User: How can a small helical binder cover exposed aromatic and aliphatic side chains while also accommodating the charged groups around them? That is the problem posed by this site on small ribosomal subunit protein uS8c from Ostreococcus tauri.

Target sequence: MVNDTISDMLTRLRNAYLADKEQTSLKATRVVKDIAQVLVQEGFLGPIEQEENGFFTVNLKRGVKQFERVSTPGVRVYANHKQLQPVLNGMGVAVISTSQGIMTDRKARALGIGGEVLCKIW

Starting minibinder, 67 residues: SDEALRYFLQQNPDVDPAEFLKALIGNAEINAERMKRRGELSPEALRKLVEQYERVFRKFLELKASQ

Structure prediction before any mutation:
């Protein structure tokens, strides 16, 4: 937990949705920012607000969101582009860390590249 | 595929079906908007989307009953 900022991010998001909050603060690390931006672009998060004191605020879309941590520091999970299966038949997304950056499973497949499967959202 | 749903139930064994349905409705709204932005939302596409979510909810109930 302490050494897994992605798990911290997902826990904060889960807790905020369970509490019906309109926004939450996330730790402003490079990886967390990159994941958040992908989720904003995909429609699973609302706009990102100004960063302050090592955290940034993200606006939430209404409803309960499911946030699955896949690859962890103790058990890394990798997939090539052929192994990337759509999450819930495309209803969700997988966030992939690739040599070209953090992106969705759809974009990674279109580019023909794989990487570390960080999380799945639906 | 059932994989995501089975994983969710493993992590959330006490989830109330009404809360799960609320989550599904929110997810369906997100996906309808994603389809609309891509120019893919038609009456037929929306009907198929709704049918998909109905199948997911039925599967959820089935899996929860077998716990």
């Amino acid at each position: 937990m302490v050494n897994d900022t992605i798990s911290d991010m997902l826990t904060r998001l889960r807790n905020a949705y369970l509490a019906d909050k309109e926004q939450t603060s996330l730790k402003a690390t490079r990886v967390v920012k990159d994941i958040a931006q992908v989720l904003v672009q995909e429609g699973f998060l609302g706009p990102i607000e100004q960063e302050e004191n090592g955290f940034f605020t993200v606006n939430l879309k209404r409803g309960v969101k499911q946030f699955e941590r896949v690859s962890t520091p103790g058990v890394r999970v990798y997939a090539n582009h052929k192994q990337l299966q759509p999450v819930l038949n495309g209803m969700g997304v997988a966030v992939i860390s690739t040599s070209q950056g953090i992106m969705t499973d759809r974009k990674a497949r279109a580019l023909g590249i794989g990487g570390e499967v960080l999380c799945k959202i639906w | 595929s059932d994989e995501a749903l089975r994983y969710f139930l493993q992590q959330n064994p006490d989830v109330d079906p009404a809360e799960f349905l609320k989550a599904l409705i929110g997810n369906a709204e997100i996906n309808a908007e994603r389809m609309k932005r891509r120019g893919e939302l038609s009456p037929e596409a929306l009907r198929k989307l709704v049918e998909q979510y109905e199948r997911v909810f039925r599967k959820f109930l089935e899996l929860k009953a077998s716990q």

Reply: It has to match both shape and polarity, since burying nonpolar surface is generally favorable while burying an unpaired charge is costly. All structures and binding outcomes here are computed predictions, not measurements. Each mutant carries replacements in the binder and is compared with the parent sequence, the best design so far.

User: What do K22Y, I30M and R34K do together?

Reply: The predicted effect is negative. In the parent sequence, Ile30 rests on target Phe44, while Arg34 meets that ring and holds target Glu42 through a salt bridge and a backbone hydrogen bond. Binder Lys22 has no stable partner. Lysine may fail to reproduce arginine's bonding geometry, but the mutant has no reliable modelled placement to confirm this.

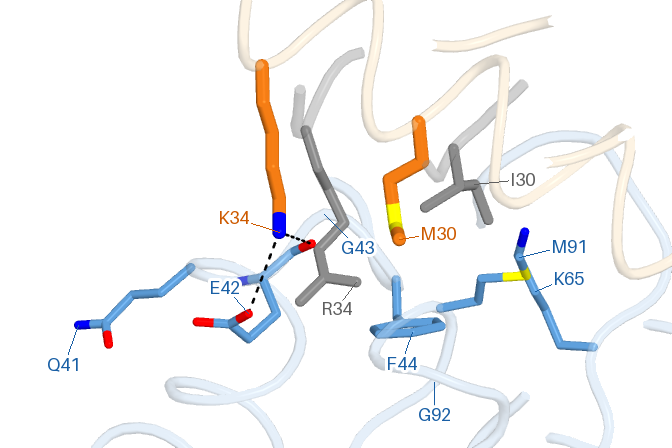
R34K and I30M near target Glu42 and Phe44, with old side chains gray, new ones orange and target residues blue. The close-ups each come from a single predicted structure, whose polar contacts are dashed; only those that persist from model to model count as bonds in the text.

User: What about N31R, Q52E and L63F?

Reply: This mutant comes out behind in the prediction. Binder Asn31 and Gln52 originally touch target Met91, with Asn31 also hydrogen bonding to its backbone; binder Leu63 makes no lasting contact. New charges may suit the methionine poorly, though their positions are uncertain.

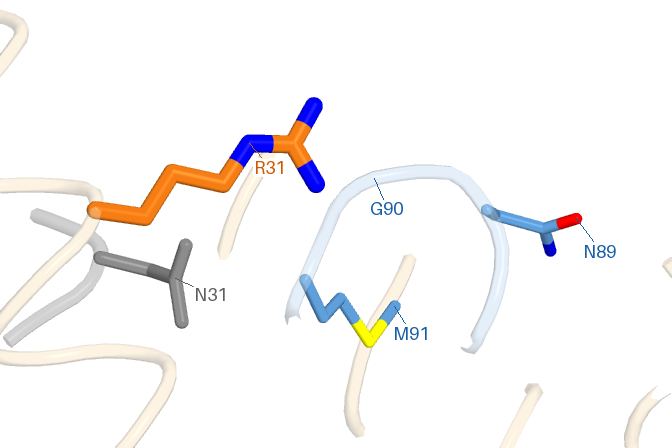
N31R beside target Asn89, Gly90 and Met91.

User: And Y53E alone?

Reply: Predicted affinity is lower. Binder Tyr53 lies against target Met91, and a carboxylate is plausibly a poor substitute for that ring. The mutant cannot be confidently placed, so this does not establish that a ring is required.

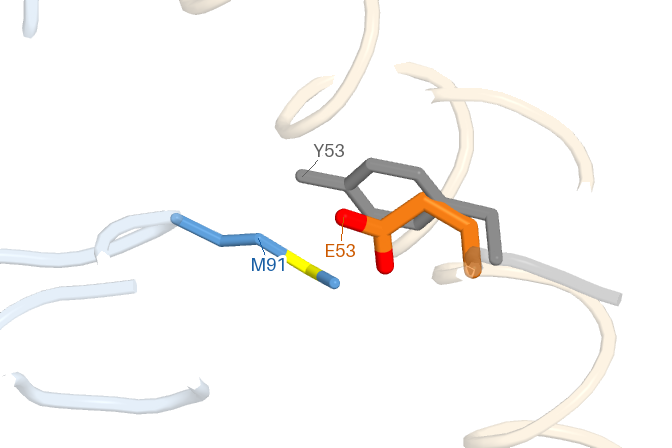
Y53E near target Met91, with the mutant laid onto the earlier design's pose.

User: How does A18P with K22R and N31R fare?

Reply: It gives a predicted loss, with no dependable bound arrangement. Of the binder residues replaced, only Asn31 steadily contacts the target, at Met91. Losing its hydrogen bond could matter, as could introducing proline into helix 2.

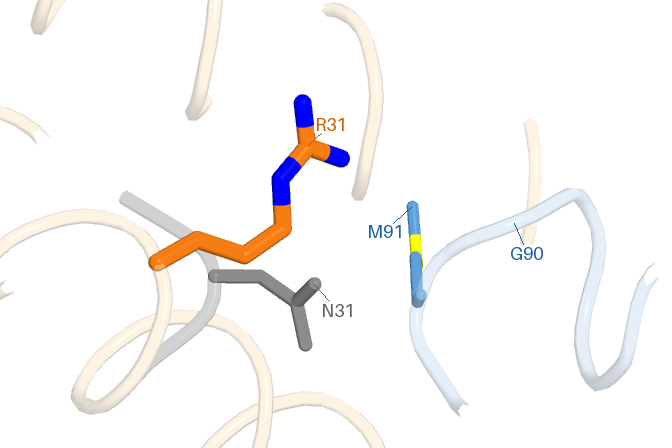
N31R next to target Gly90 and Met91.

User: What happens with Y7K, F20S and K22Q?

Reply: The mutant falls behind in the prediction. The parent sequence sets Tyr7 against target Glu68 and Phe20 against target Trp122. Serine offers little to cover a tryptophan, a possible cost, but the new geometry is unresolved and the replacements are not separated.

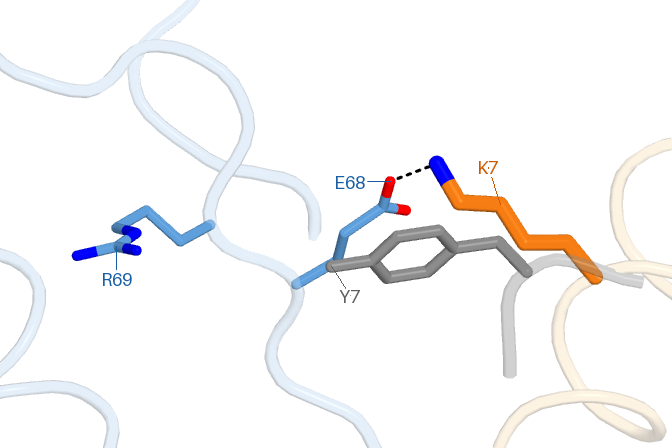
Y7K beside target Glu68 and Arg69.

User: What does N31D do by itself?

Reply: Its predicted effect is negative. Aspartate is about the size of binder Asn31 but is charged and lacks the amide hydrogen donor. That may forfeit the bond to target Met91's backbone, although no trustworthy model of the new contacts emerges.

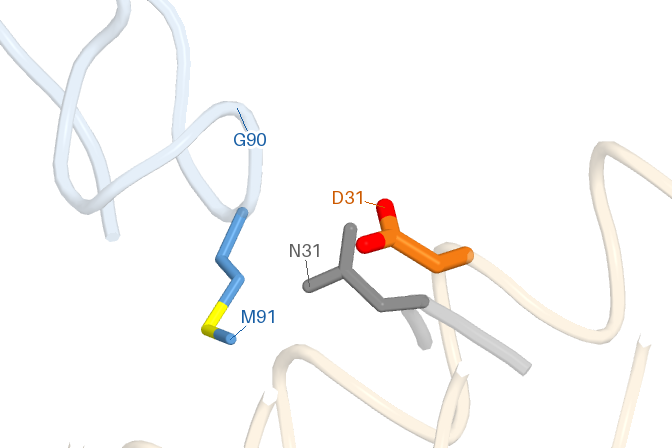
N31D near target Gly90 and Met91.

User: And K22N, I30Q and R38Q?

Reply: Together they lower predicted affinity. R38Q removes a positive charge close to target Arg106, which should ease repulsion, but I30Q puts a polar group where isoleucine meets target Phe44. The cost may outweigh the relief; how this mutant sits is unclear.

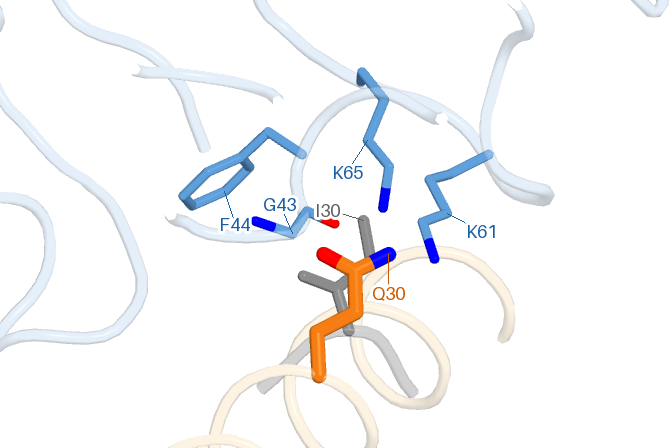
I30Q with target Gly43, Phe44, Lys61 and Lys65.

User: What comes of L9F, N27S and R55E?

Reply: A predicted loss. Binder Leu9 and Arg55 have no consistent target partners, and binder Asn27 only grazes target Phe44, Met91 and Trp122. With the mutant's placement uncertain, the contacts do not explain the result.

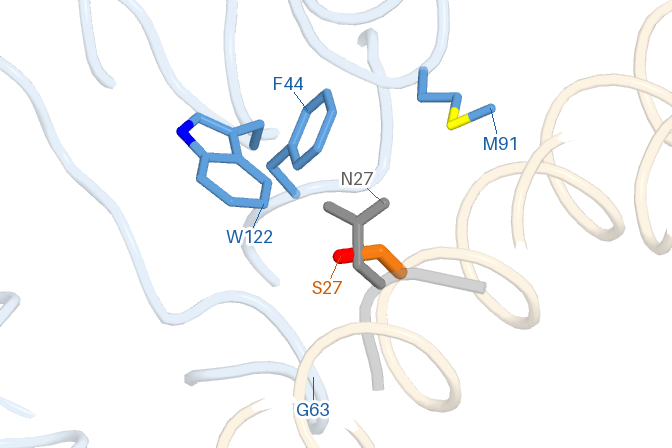
N27S among target Phe44, Gly63, Met91 and Trp122.

User: What if N27S is the only replacement?

Reply: It also comes out behind in the prediction, again without a settled pose. Serine is shorter than asparagine and still polar, so it presumably does even less to cover those three nonpolar target side chains.

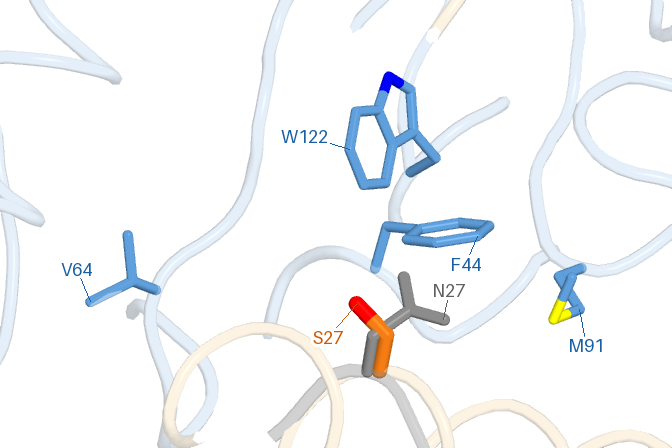
N27S among target Phe44, Val64, Met91 and Trp122.

User: How about L5M?

Reply: Predicted affinity is lower. Binder Leu5 only brushes target Trp122, and the methionine cannot be located reliably, so the contacts offer no clear reason.

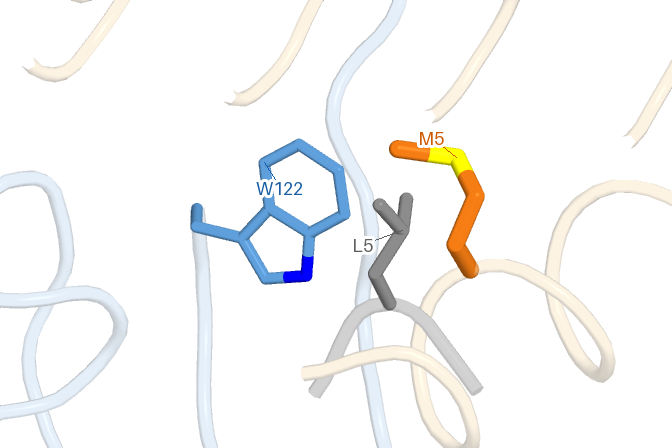
L5M beside target Trp122.

User: How about N27L?

Reply: The predicted effect is positive, and this mutant becomes the parent sequence. Where asparagine hardly reaches, binder Leu27 nestles against target Phe44, Met91 and Trp122. Binder Arg34 also gains a hydrogen bond to target Met91's backbone. Leucine is close to asparagine in size and branching, which suggests that the benefit comes from offering hydrocarbon to a hydrophobic patch, without having to strip water from an amide.

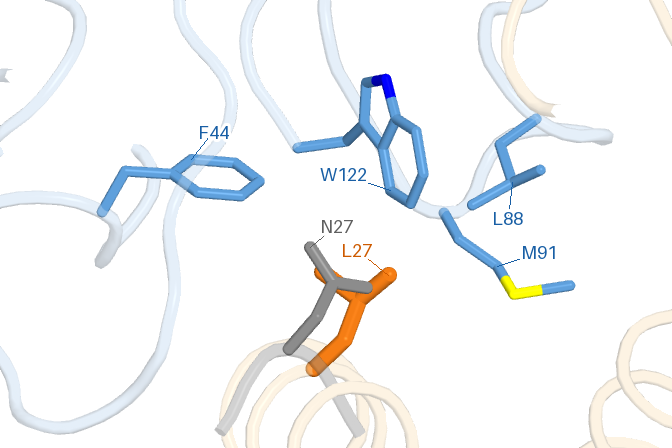
N27L among target Phe44, Leu88, Met91 and Trp122.

User: What does I30W do on that background?

Reply: It brings a large predicted loss. Binder Ile30 sits against target Phe44, and tryptophan may be too bulky for that space. Crowding remains an inference, because the mutant has no well-defined place on the target.

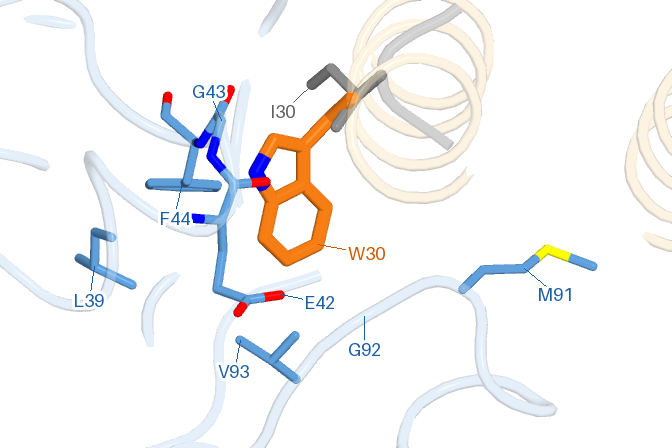
I30W near target Glu42, Gly43, Phe44 and Met91.

User: And S1D, L9F and L27T?

Reply: Predicted affinity is far lower, and the bound geometry is uncertain. Binder Ser1 only skims target Asn89, and binder Leu9 lacks a steady contact. The likeliest cause is trading binder Leu27 for a shorter, polar threonine, consistent with the single replacements there.

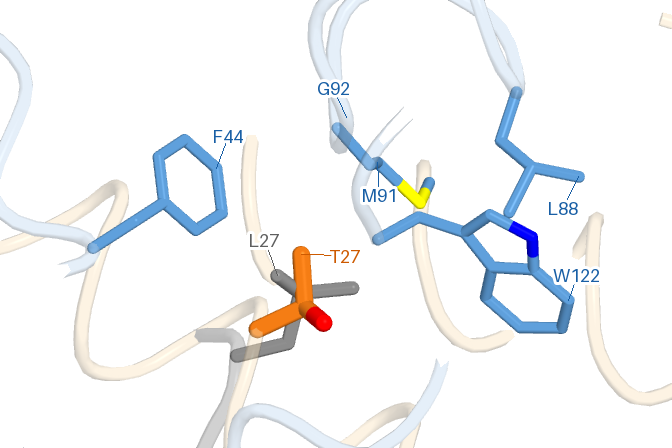
L27T among target Phe44, Leu88, Met91 and Trp122.

User: What about A4F, N31V and R34Y?

Reply: This mutant comes out far behind in the prediction. It removes the binder side chains that hydrogen bond to the backbone at target Glu42 and Met91, along with the salt bridge to Glu42. It also adds bulk where binder Ala4 meets target Leu88 and Trp122. Any of these could hurt, and no reliable structure distinguishes them.

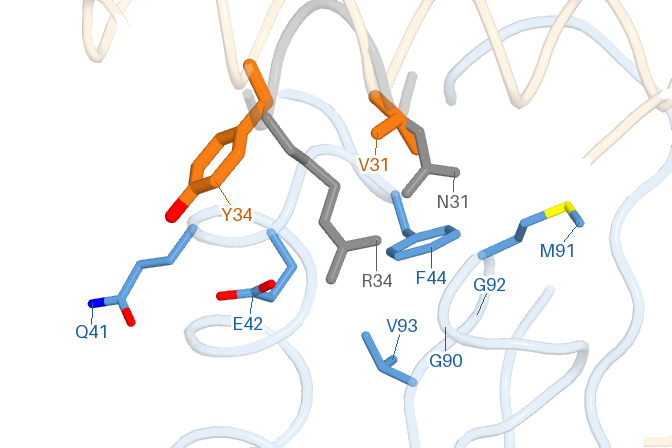
R34Y and N31V near target Glu42, Phe44 and Met91, with the mutant laid onto the earlier design's pose.

User: What about A4E, R38Y and Y53K?

Reply: They give a predicted gain, and all three enter the parent sequence. Binder Glu4 keeps alanine's contact with target Trp122, touches target Val87 in place of Leu88, and forms a salt bridge with target Lys120. Binder Tyr38 stays against target Arg106 without arginine's like charge and hydrogen bonds to target Glu42.

Binder Lys53, however, scarcely reaches target Met91, which also loses its packing with binder Gln52 and Val56 and its hydrogen bond from binder Arg34. Val56 now meets target Asn89. Better charge matching plausibly outweighs those losses, though no single replacement can take the credit.

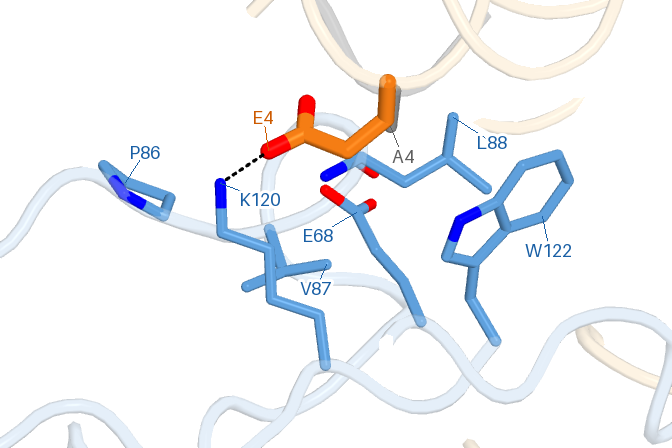
A4E with target Val87, Leu88, Lys120 and Trp122.

User: How do E4I, L27M and K53T compare?

Reply: Their predicted effect is negative. Binder Ile4 touches target Leu88 and Trp122 but cannot pair with Lys120. Binder Met27 keeps target Met91 and Trp122 and adds Val64 and Leu88, yet leaves Phe44. Binder Thr53 restores packing against target Met91, while binder Tyr7 loses target Glu68. The new nonpolar contacts may not repay the missing salt bridge and phenylalanine contact.

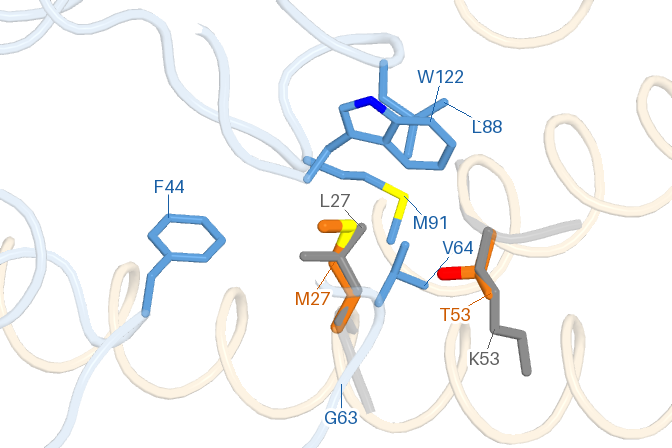
L27M and K53T with target Phe44, Val64, Leu88, Met91 and Trp122.

User: And Y7Q, A23I and Q52T?

Reply: This mutant comes out ahead in the prediction and becomes the parent sequence. Binder Ala23 touches target Lys65, whereas Ile23 reaches target Val64 and Trp122. Binder Thr52 exchanges glutamine's hydrogen bond to the backbone of target Asn89 for packing against Asn89 and Met91. Binder Gln7 largely gives up tyrosine's contact with target Glu68, and binder Arg34 leaves target Phe44. Wider coverage of the hydrophobic patch may explain the combined gain.

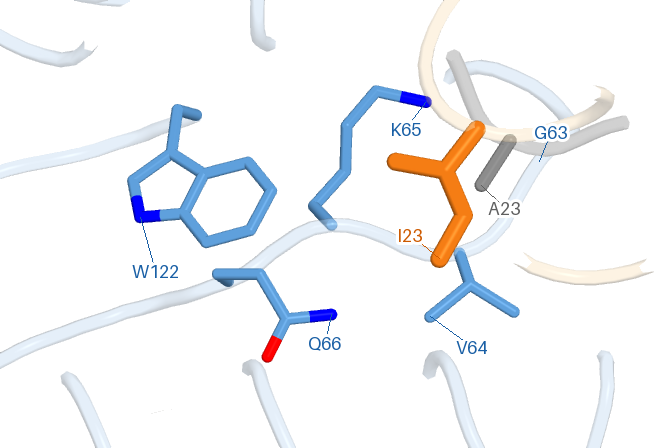
A23I near target Val64, Lys65 and Trp122.

User: What happens with E4A, Q7Y and I23A?

Reply: Predicted affinity is lower with these starting residues restored. Binder Tyr7 meets target Gln66 and Glu68, but binder Ala4 loses glutamate's salt bridge to target Lys120 and its hydrogen bond to the backbone of target Leu88. Binder Ala23 retreats from target Val64 and Trp122 to Lys65. This suggests that binder Glu4, Ile23 or both matter more than the tyrosine.

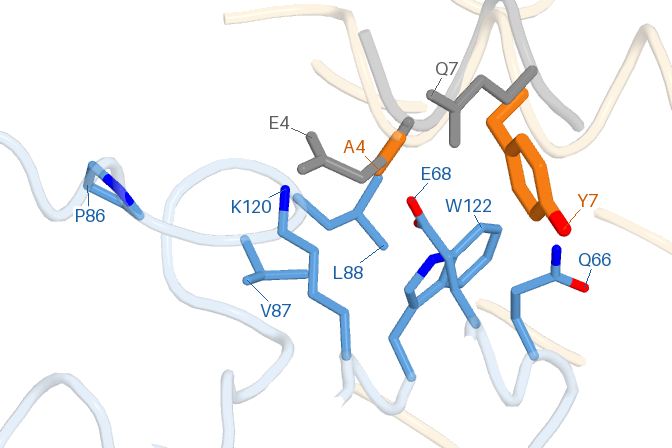
E4A and Q7Y with target Gln66, Glu68, Leu88, Lys120 and Trp122.

User: What do E3Y, N31L and T52S do?

Reply: The result is a predicted loss, so the parent sequence stands. Binder Tyr3 removes a like charge near target Glu68 but sacrifices a salt bridge to target Lys120. Binder Leu31 still touches target Met91 without bonding to its backbone, and binder Ser52 trades threonine's packing for a hydrogen bond to target Asn89. Binder Glu4, Tyr38 and Glu40 also lose polar links to target Leu88, Glu42 and Arg106, respectively. The thinner polar network is a plausible cause.

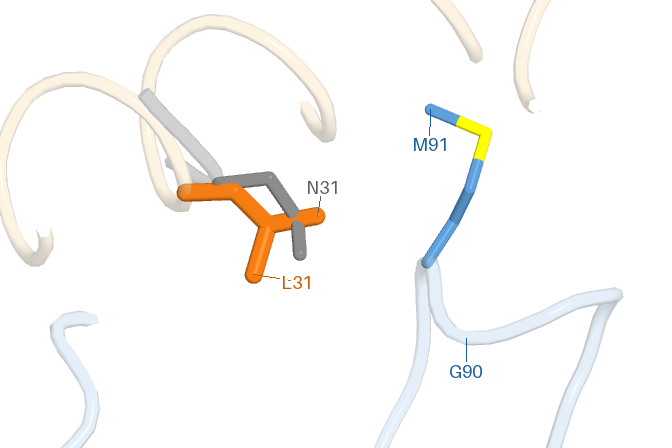
N31L beside target Gly90 and Met91.

User: Which design is best overall?

Reply: The one carrying A4E, Y7Q, A23I, N27L, R38Y, Q52T and Y53K. It comes out far ahead of the start in the prediction, with a confidently modelled interface.

Its sequence: SDEELRQFLQQNPDVDPAEFLKILIGLAEINAERMKRYGELSPEALRKLVETKERVFRKFLELKASQ

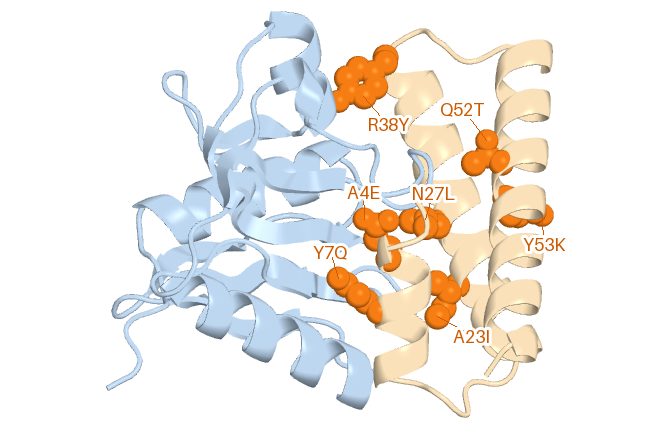
The whole final complex, with the target pale blue, the binder pale orange and side chains that differ from the start as orange spheres.

User: So what does this target want from a binder?

Reply: The predictions favor a fitted hydrophobic center on target Phe44, Met91 and Trp122. Leucine at binder position 27 touches all three and is the only gain isolated by a single replacement. Around it, binder Ile23, Phe8 and Phe20 cover target Trp122, binder Ile30 covers target Phe44, and binder Thr52 and Val56 rest on the target loop spanning Leu88 to Met91.

At the rim, they favor matched polar partners: glutamates at binder positions 3 and 4 for target Lys120, an amide at binder position 31 for the backbone of target Met91, and binder Arg34 and Tyr38 for target Glu42. Binder Glu33 and Glu40 add salt bridges to target Lys61 and Arg106, though neither is varied here.

On the binder, the predictions disfavor small polar residues at position 27, tryptophan at 30 and aspartate at 31. With less certainty, because those replacements come in groups, they also disfavor giving up the rim's salt bridges and backbone hydrogen bonds for extra nonpolar bulk.